A minibinder against the regulatory protein RecX

The binder covers a surface of the Bacteroidota regulatory protein RecX made of helices and the loops that adjoin them. One helix ends in an exposed methionine and a loop with accessible backbone. Another loop sets acidic residues beside a phenylalanine, and a helical stretch presents aromatic rings followed by arginines and a glutamine.

The target sequence is: MAKQLIYTVKEGKSRGAKYCAMQERSQQQLRDKLYDWGLHGDEVEEVISWLISEDFINEERFAQSYVRGHFRQKKWGRLKIKQGLEQKKISTYCIKIGMKEIDNEAYQDTINSLLEKKWKTLKESNQYIKKQKAVRYLLQKGYESDLVWEAIKKLAD

The starting design, a 93-residue minibinder, is: MTAEEAVKIFKDVIEAMEKSKEEGVKPSKYSFFFYVDDDGVSVHANQPKKYIELQLKKEDGEYFMEVNKEKVKVPENEAREIIEKFKELELDE

Structure prediction before any mutation:
Amino acid sequence: MAKQLIYTVKEGKSRGAKYCAMQERSQQQLRDKLYDWGLHGDEVEEVISWLISEDFINEERFAQSYVRGHFRQKKWGRLKIKQGLEQKKISTYCIKIGMKEIDNEAYQDTINSLLEKKWKTLKESNQYIKKQKAVRYLLQKGYESDLVWEAIKKLAD
Amino acid sequence: MTAEEAVKIFKDVIEAMEKSKEEGVKPSKYSFFFYVDDDGVSVHANQPKKYIELQLKKEDGEYFMEVNKEKVKVPENEAREIIEKFKELELDE
Repeated sequence: MAKQLIYTVKEGKSRGAKYCAMQERSQQQLRDKLYDWGLHGDEVEEVISWLISEDFINEERFAQSYVRGHFRQKKWGRLKIKQGLEQKKISTYCIKIGMKEIDNEAYQDTINSLLEKKWKTLKESNQYIKKQKAVRYLLQKGYESDLVWEAIKKLAD
Repeated sequence: MTAEEAVKIFKDVIEAMEKSKEEGVKPSKYSFFFYVDDDGVSVHANQPKKYIELQLKKEDGEYFMEVNKEKVKVPENEAREIIEKFKELELDE
């Protein structure tokens, strides 16, 4: 029989601080971890409150890091990034703050670059179908339809 | 940069993350955010002096490391070692 992990509030604070120190965490990630460690109810809320007060966890900072990483490194569009933050239960306010990490010019440049690269790899001879396939690729990455259609129009000209 | 230099930078970041966890460094001083899968890793680190982006990717059977904007091909054994270290960090929680 495997031994169940059961930690005290004091141990939850110490381990929670180390958990947050390795990389940015959402409150939901921390809450799930505290439950895994055997804390519950008021214990979990006490640890979370303490970690917030000590600045080990901050949902605005998490949102900013999440947006920055997913846009810059994974090339996700805003819609996919927003969905990811919503799944982590990040508030609308914190999502708005995080989205400010995306420079509008950089965002447009990324759309153009992704479209150009995808266009070069498509084997489609029908120009209309080729455009549809390229657009779908970017929509799946979470880029806004109107921005993508404007960008492909300029690329084809 | 050389492959050796890129690999060292990735290892230095791993060491920094491990030290941050061990010492309980507040993310307001040093913050890390990473993703890892079987074929690569993406990391960004916000330190007091500068922002560093690292990406390790497998492309057409070969591995490349990107440090900020500079990309270099690296040996498969070095890449796999780095990927496994990040997978260990992810599991260690």

All structures and binding effects described here are computed, not measured. Each candidate is made from the current lead, initially the starting design, and compared with it.

The first candidate carries F34W/H44Q, and binding to the target is predicted to be enhanced. On the binder's first strand, Trp34 keeps the phenylalanine's contacts with target Gln23 and adds a hydrogen bond to the backbone of Met22. On the second strand, Gln44 retains the histidine's bond to the backbone of target Ser65 and also bonds to Arg68. Either addition could account for the gain, and both edits pass into the current lead.

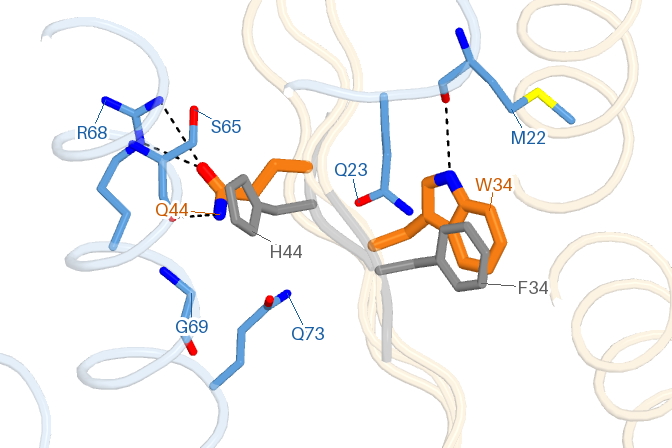
F34W/H44Q near target Met22, Gln23, Ser65 and Arg68, with old side chains gray, new ones orange and target residues blue. Throughout, dashed lines are the polar contacts of just the one model drawn; the discussion ignores those that don't recur across predictions.

F33E/E93Y in the binder is expected to lower affinity sharply. Phe33, on the first strand, lies against target Phe62, Ser65, Tyr66 and His70. Glutamate bonds to Ser65 but abandons the rings, and neighboring Phe32 loses its backbone pairing with target Glu24. At the binder's C-terminus, Tyr93 replaces a salt bridge to target Arg25 with packing and a hydrogen bond. Putting charge in an aromatic patch is a likely cause, though the edits are not separated.

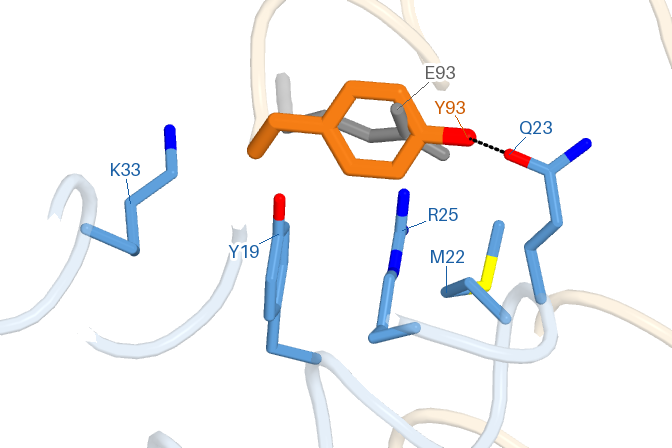
E93Y near target Tyr19, Arg25 and Lys33.

The P27A mutant looks like a step backward in the prediction. Pro27, in a binder loop, rests against target Phe56, whereas alanine finds no lasting partner. Adjacent Lys26 also loses its hold on target Glu54, which suggests that the rigid proline helps position the loop.

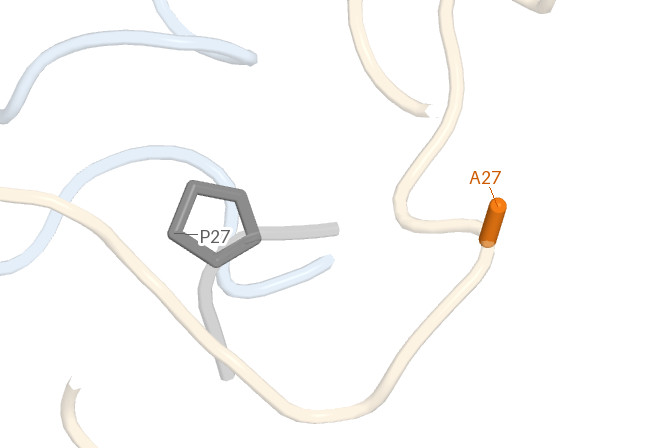
P27A, with the old binder laid onto the new pose and no target residue near enough to draw.

E53T seems to hurt predicted binding badly. Glu53, on the binder's third strand, forms a salt bridge with target Arg72. The shorter, neutral threonine touches Gln73 instead, and probably lacks the reach to engage the arginine.

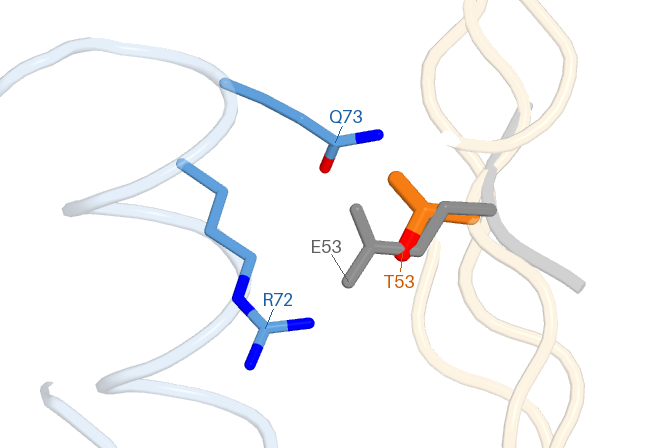
E53T beside target Arg72 and Gln73.

Should the binder carry Q44L, its affinity is predicted to fall. Leucine lies against target Arg68 but cannot reproduce the glutamine's hydrogen bonds to that residue and the Ser65 backbone. Nonpolar contact appears to be a poor substitute here.

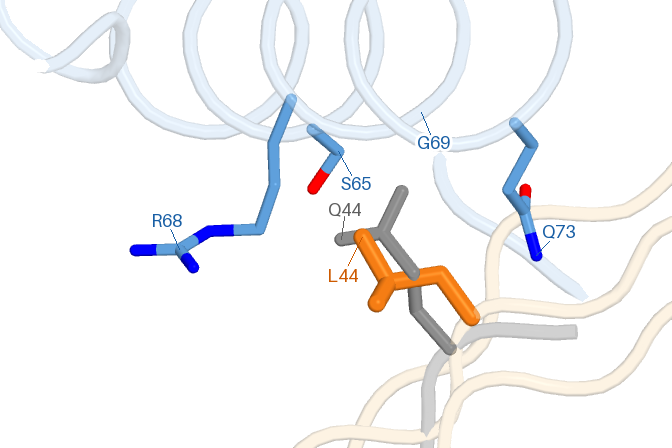
Q44L among target Ser65, Arg68, Gly69 and Gln73.

The modelled grip of the K26I/E93L variant loosens greatly. Ile26 preserves the binder loop's contact with target Phe56 but forfeits the lysine's salt bridge and hydrogen bond to Glu54. Leu93 leaves target Arg25 and Lys33 for Met22. Each edit removes a charge pair, so either may contribute to the loss.

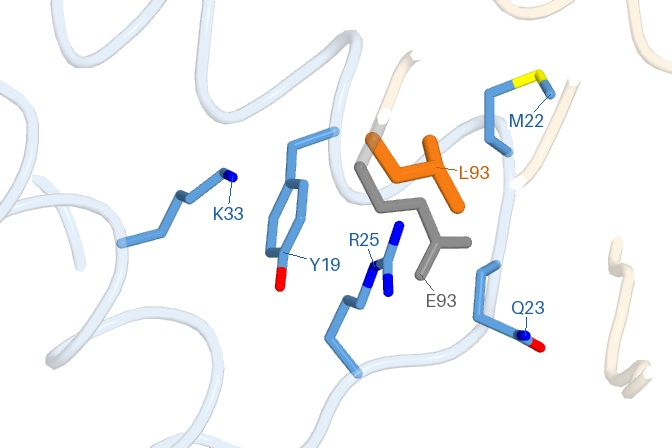
E93L near target Met22, Arg25 and Lys33.

With P27Q/Q44E, predicted binding is greatly diminished. Gln27, like alanine before it, fails to hold target Phe56. Glu44 gains a salt bridge to target Arg68 but, lacking the amide's donor group, gives up the bond to the Ser65 backbone. The new charge pair apparently cannot offset the combined losses.

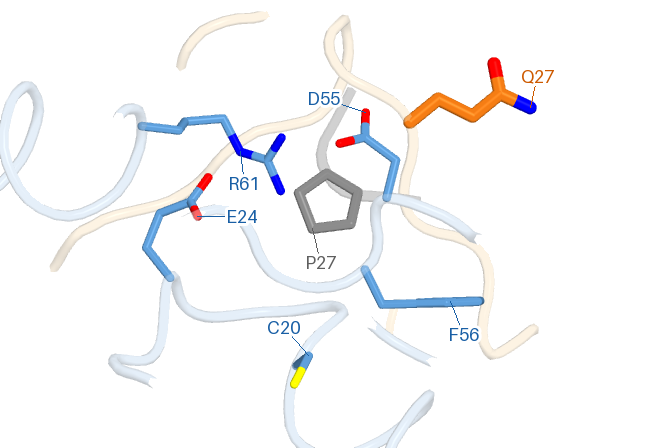
P27Q near target Asp55, Phe56 and Arg61.

K21H in the binder is expected to raise affinity. On the first helix, histidine touches target Lys18 and Met22 just as lysine does, so its own contacts do not explain the gain, although less positive charge beside Lys18 may help. Elsewhere, binder Trp34 gains contact with Met22 as Leu89 loses it, and binder Ser42 bonds to target Gln73. This candidate becomes the current lead.

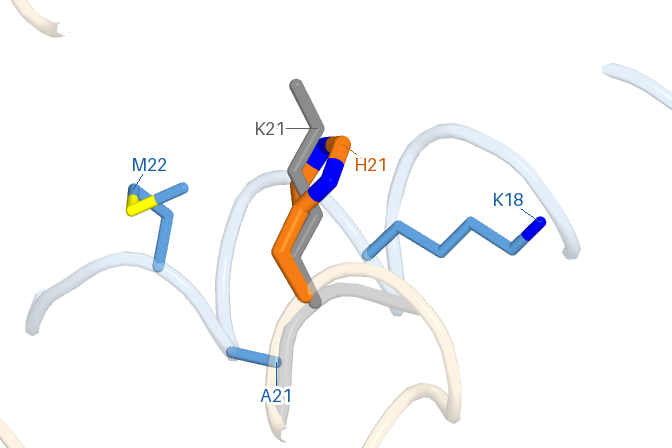
K21H beside target Lys18, Ala21 and Met22.

The Y51L mutant looks like a wash in the prediction. Tyr51, on the binder's third strand, both touches and hydrogen-bonds to target Arg68. Leucine keeps only the packing, which suggests that the hydroxyl adds little. The current lead retains tyrosine.

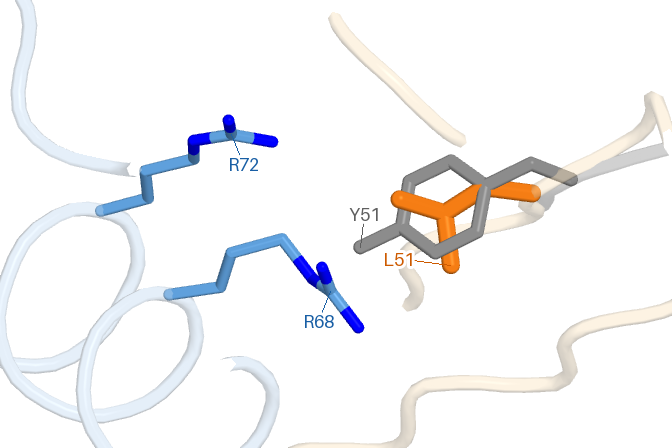
Y51L beside target Arg68 and Arg72.

K26G seems to hurt computed binding. Without the lysine side chain, the binder loop loses its salt bridge and hydrogen bond to target Glu54 and only grazes Phe56. Lysine plausibly suits this spot because it offers a charged tip to the acid and a hydrocarbon stem to the ring.

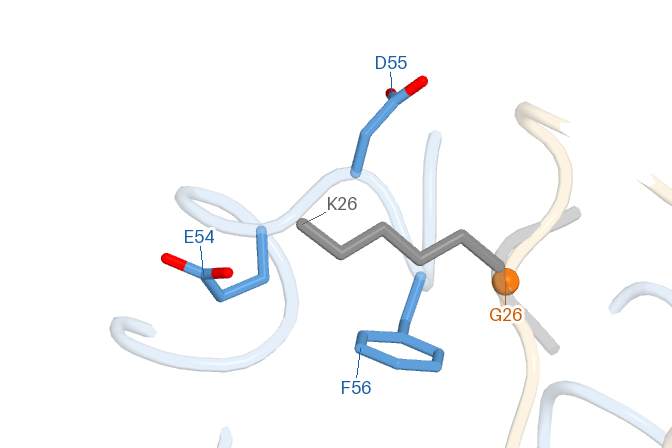
K26G beside target Glu54, Asp55 and Phe56.

Should the binder carry G24A, its affinity is expected to hold about steady. The loop glycine only brushes target Lys18, Ala21 and Phe56, while alanine settles against Ala17 and Lys18. This small added contact brings no evident benefit, and the edit is not kept.

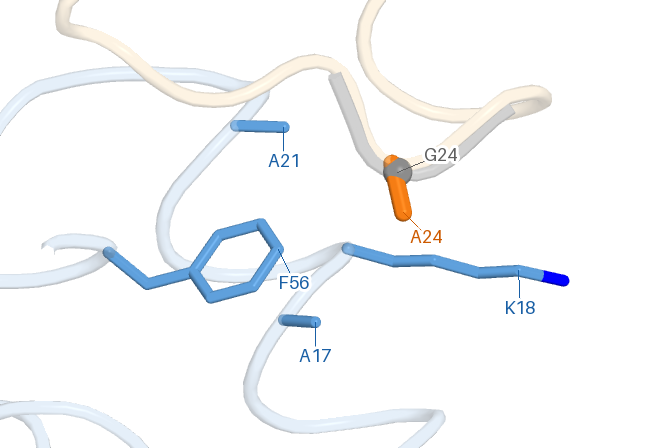
G24A among target Ala17, Lys18, Ala21 and Phe56.

The predicted grip of the F33N/E93Y variant loosens. Asn33 hydrogen-bonds to target Ser65 but loses Phe62, Tyr66 and His70. Tyr93 rests on target Met22 in place of the glutamate's polar links to Gln23, Arg25 and Lys33. Again a polar residue seems a poor replacement for Phe33, though the accompanying E93Y prevents a clean attribution.

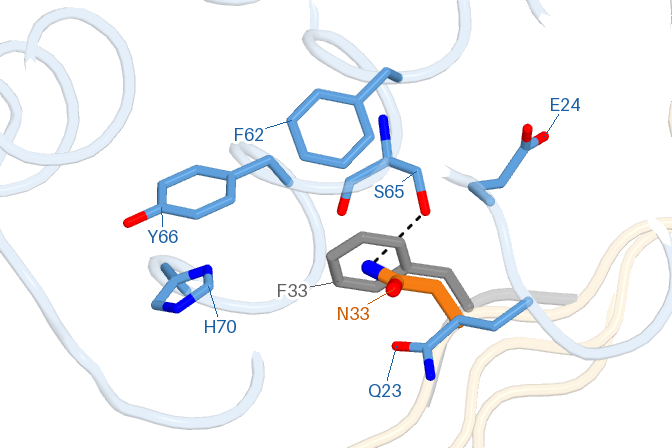
F33N among target Phe62, Ser65, Tyr66 and His70.

The next candidate carries Y51L/E53F, and predicted binding is essentially unaffected. Leu51 still touches target Arg68, while Phe53 trades the salt bridge for contact along Arg68, Arg72 and Gln73. Since Y51L alone is about neutral, the broad ring appears to make up for the lost charge as threonine does not. Neither edit is carried forward.

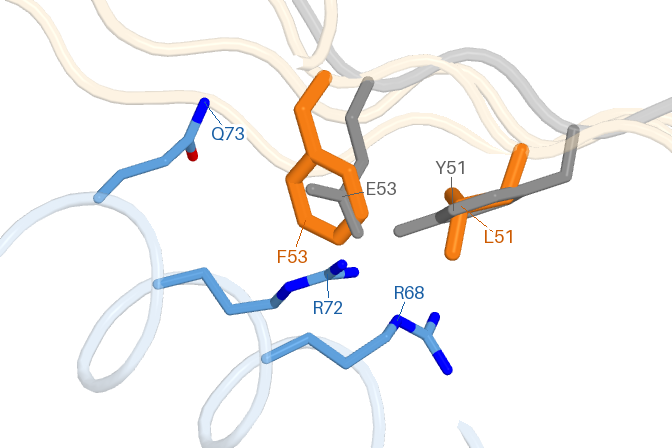
Y51L/E53F beside target Arg68, Arg72 and Gln73.

S42L seems to damage modelled binding severely. Ser42, on the binder's second strand, hydrogen-bonds to target Gln73, whereas leucine only presses against Gly69 and Gln73. Binder Gln44 also loses target Ser65, and binder Tyr51 its bond to Arg68, as though the extra bulk displaces the neighboring contacts.

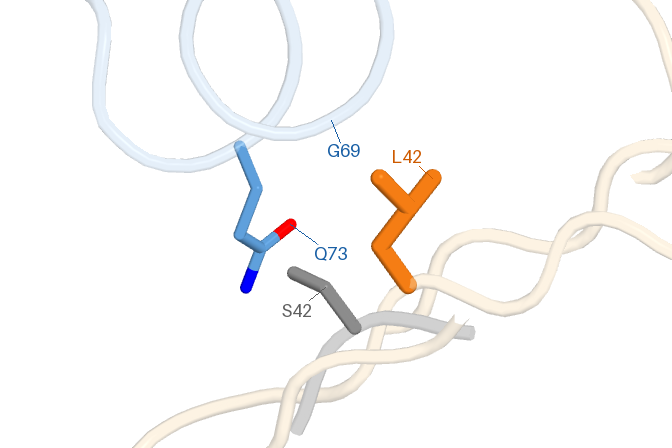
S42L beside target Gly69 and Gln73.

Should the binder carry K26L/E53F, its affinity is predicted to drop. Phe53 again spreads over target Arg68, Arg72 and Gln73, while Leu26 keeps target Phe56 but loses Glu54. Because Phe53 is tolerated alongside Y51L, the missing lysine is the likelier cause, in keeping with the glycine and isoleucine candidates.

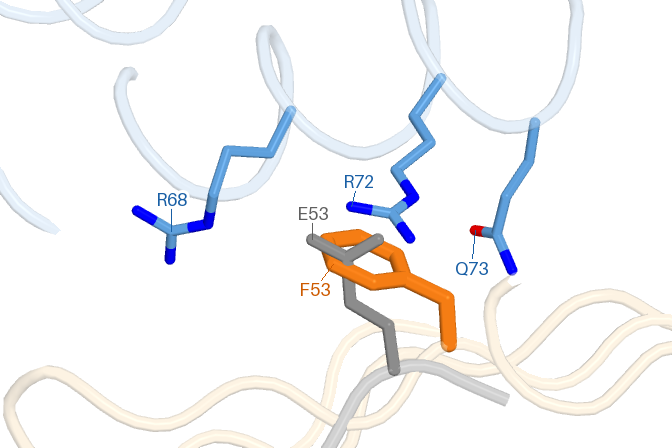
E53F beside target Arg68, Arg72 and Gln73.

The computed grip of the E93Q variant neither tightens nor loosens appreciably. Glutamine gives up the salt bridge to target Arg25 and the bond to Gln23, yet hydrogen-bonds to Arg25 and keeps its backbone link to Lys33. The side-chain charge thus appears dispensable. The current lead keeps Glu93.

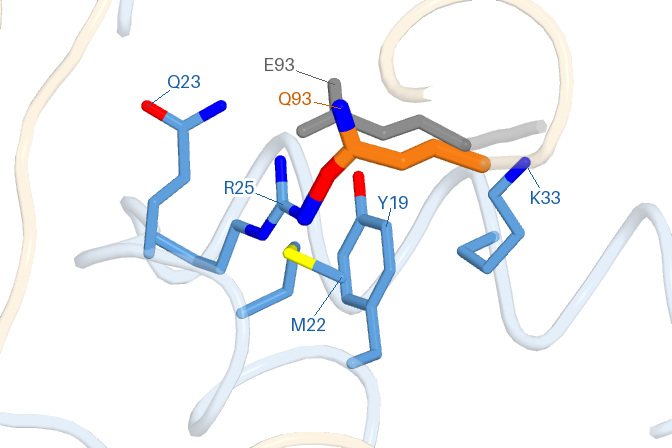
E93Q near target Gln23, Arg25 and Lys33.

With S42T, binding is predicted to be diminished. Threonine touches target Gln73 without the serine's hydrogen bond, and a new salt bridge from binder Asp37 to target Lys74 does not compensate. That hydrogen bond also disappears in some neutral candidates, so added bulk may be the better explanation, consistent with the larger penalty for leucine.

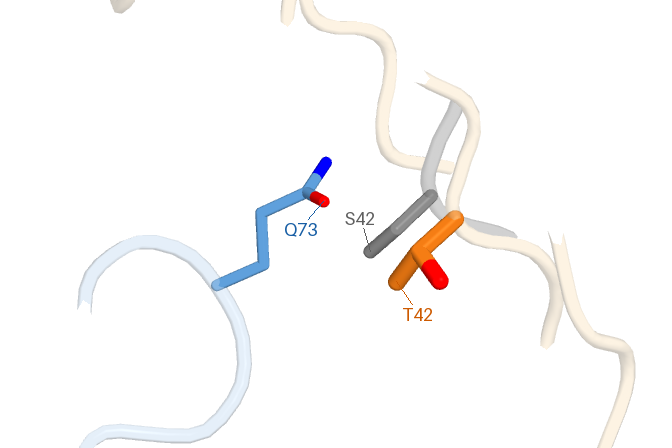
S42T beside target Gln73.

The best design overall carries K21H/F34W/H44Q. It is predicted to bind far better than the starting design, and its interface is modelled with confidence.

Its sequence is: MTAEEAVKIFKDVIEAMEKSHEEGVKPSKYSFFWYVDDDGVSVQANQPKKYIELQLKKEDGEYFMEVNKEKVKVPENEAREIIEKFKELELDE

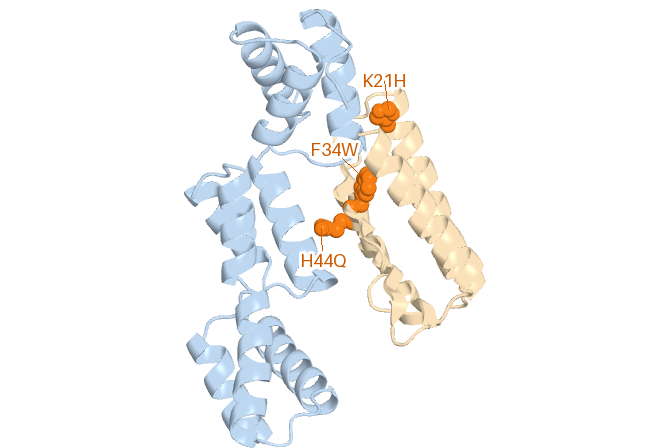
The whole final complex, with the target pale blue, the binder pale orange and the side chains changed by K21H/F34W/H44Q as orange spheres.

Against this surface of RecX, the predictions favor a binder whose first strand makes backbone hydrogen bonds to target Gln23 and Glu24 and sets Phe33 against the rings of Phe62, Tyr66 and His70. Around target Met22 they favor binder His21 and Trp34, although the tryptophan's benefit is seen only together with Gln44. In the binder loop they favor Lys26, which spans target Glu54 and Phe56, and Pro27 beside it.

Along the target helix from Ser65 to Gln73, the preferred binder residues are a small serine at position 42, a glutamine that can both donate and accept hydrogen bonds at 44, and a side chain at 53 that reaches target Arg72, whether by charge or by aromatic surface. There is latitude for leucine at 51, alanine at 24 and glutamine at 93. The changes to avoid are extra bulk at 42, leucine at 44, threonine at 53, loss of the loop's lysine or proline and, on the evidence of paired edits only, polar residues at 33 and glutamate at 44.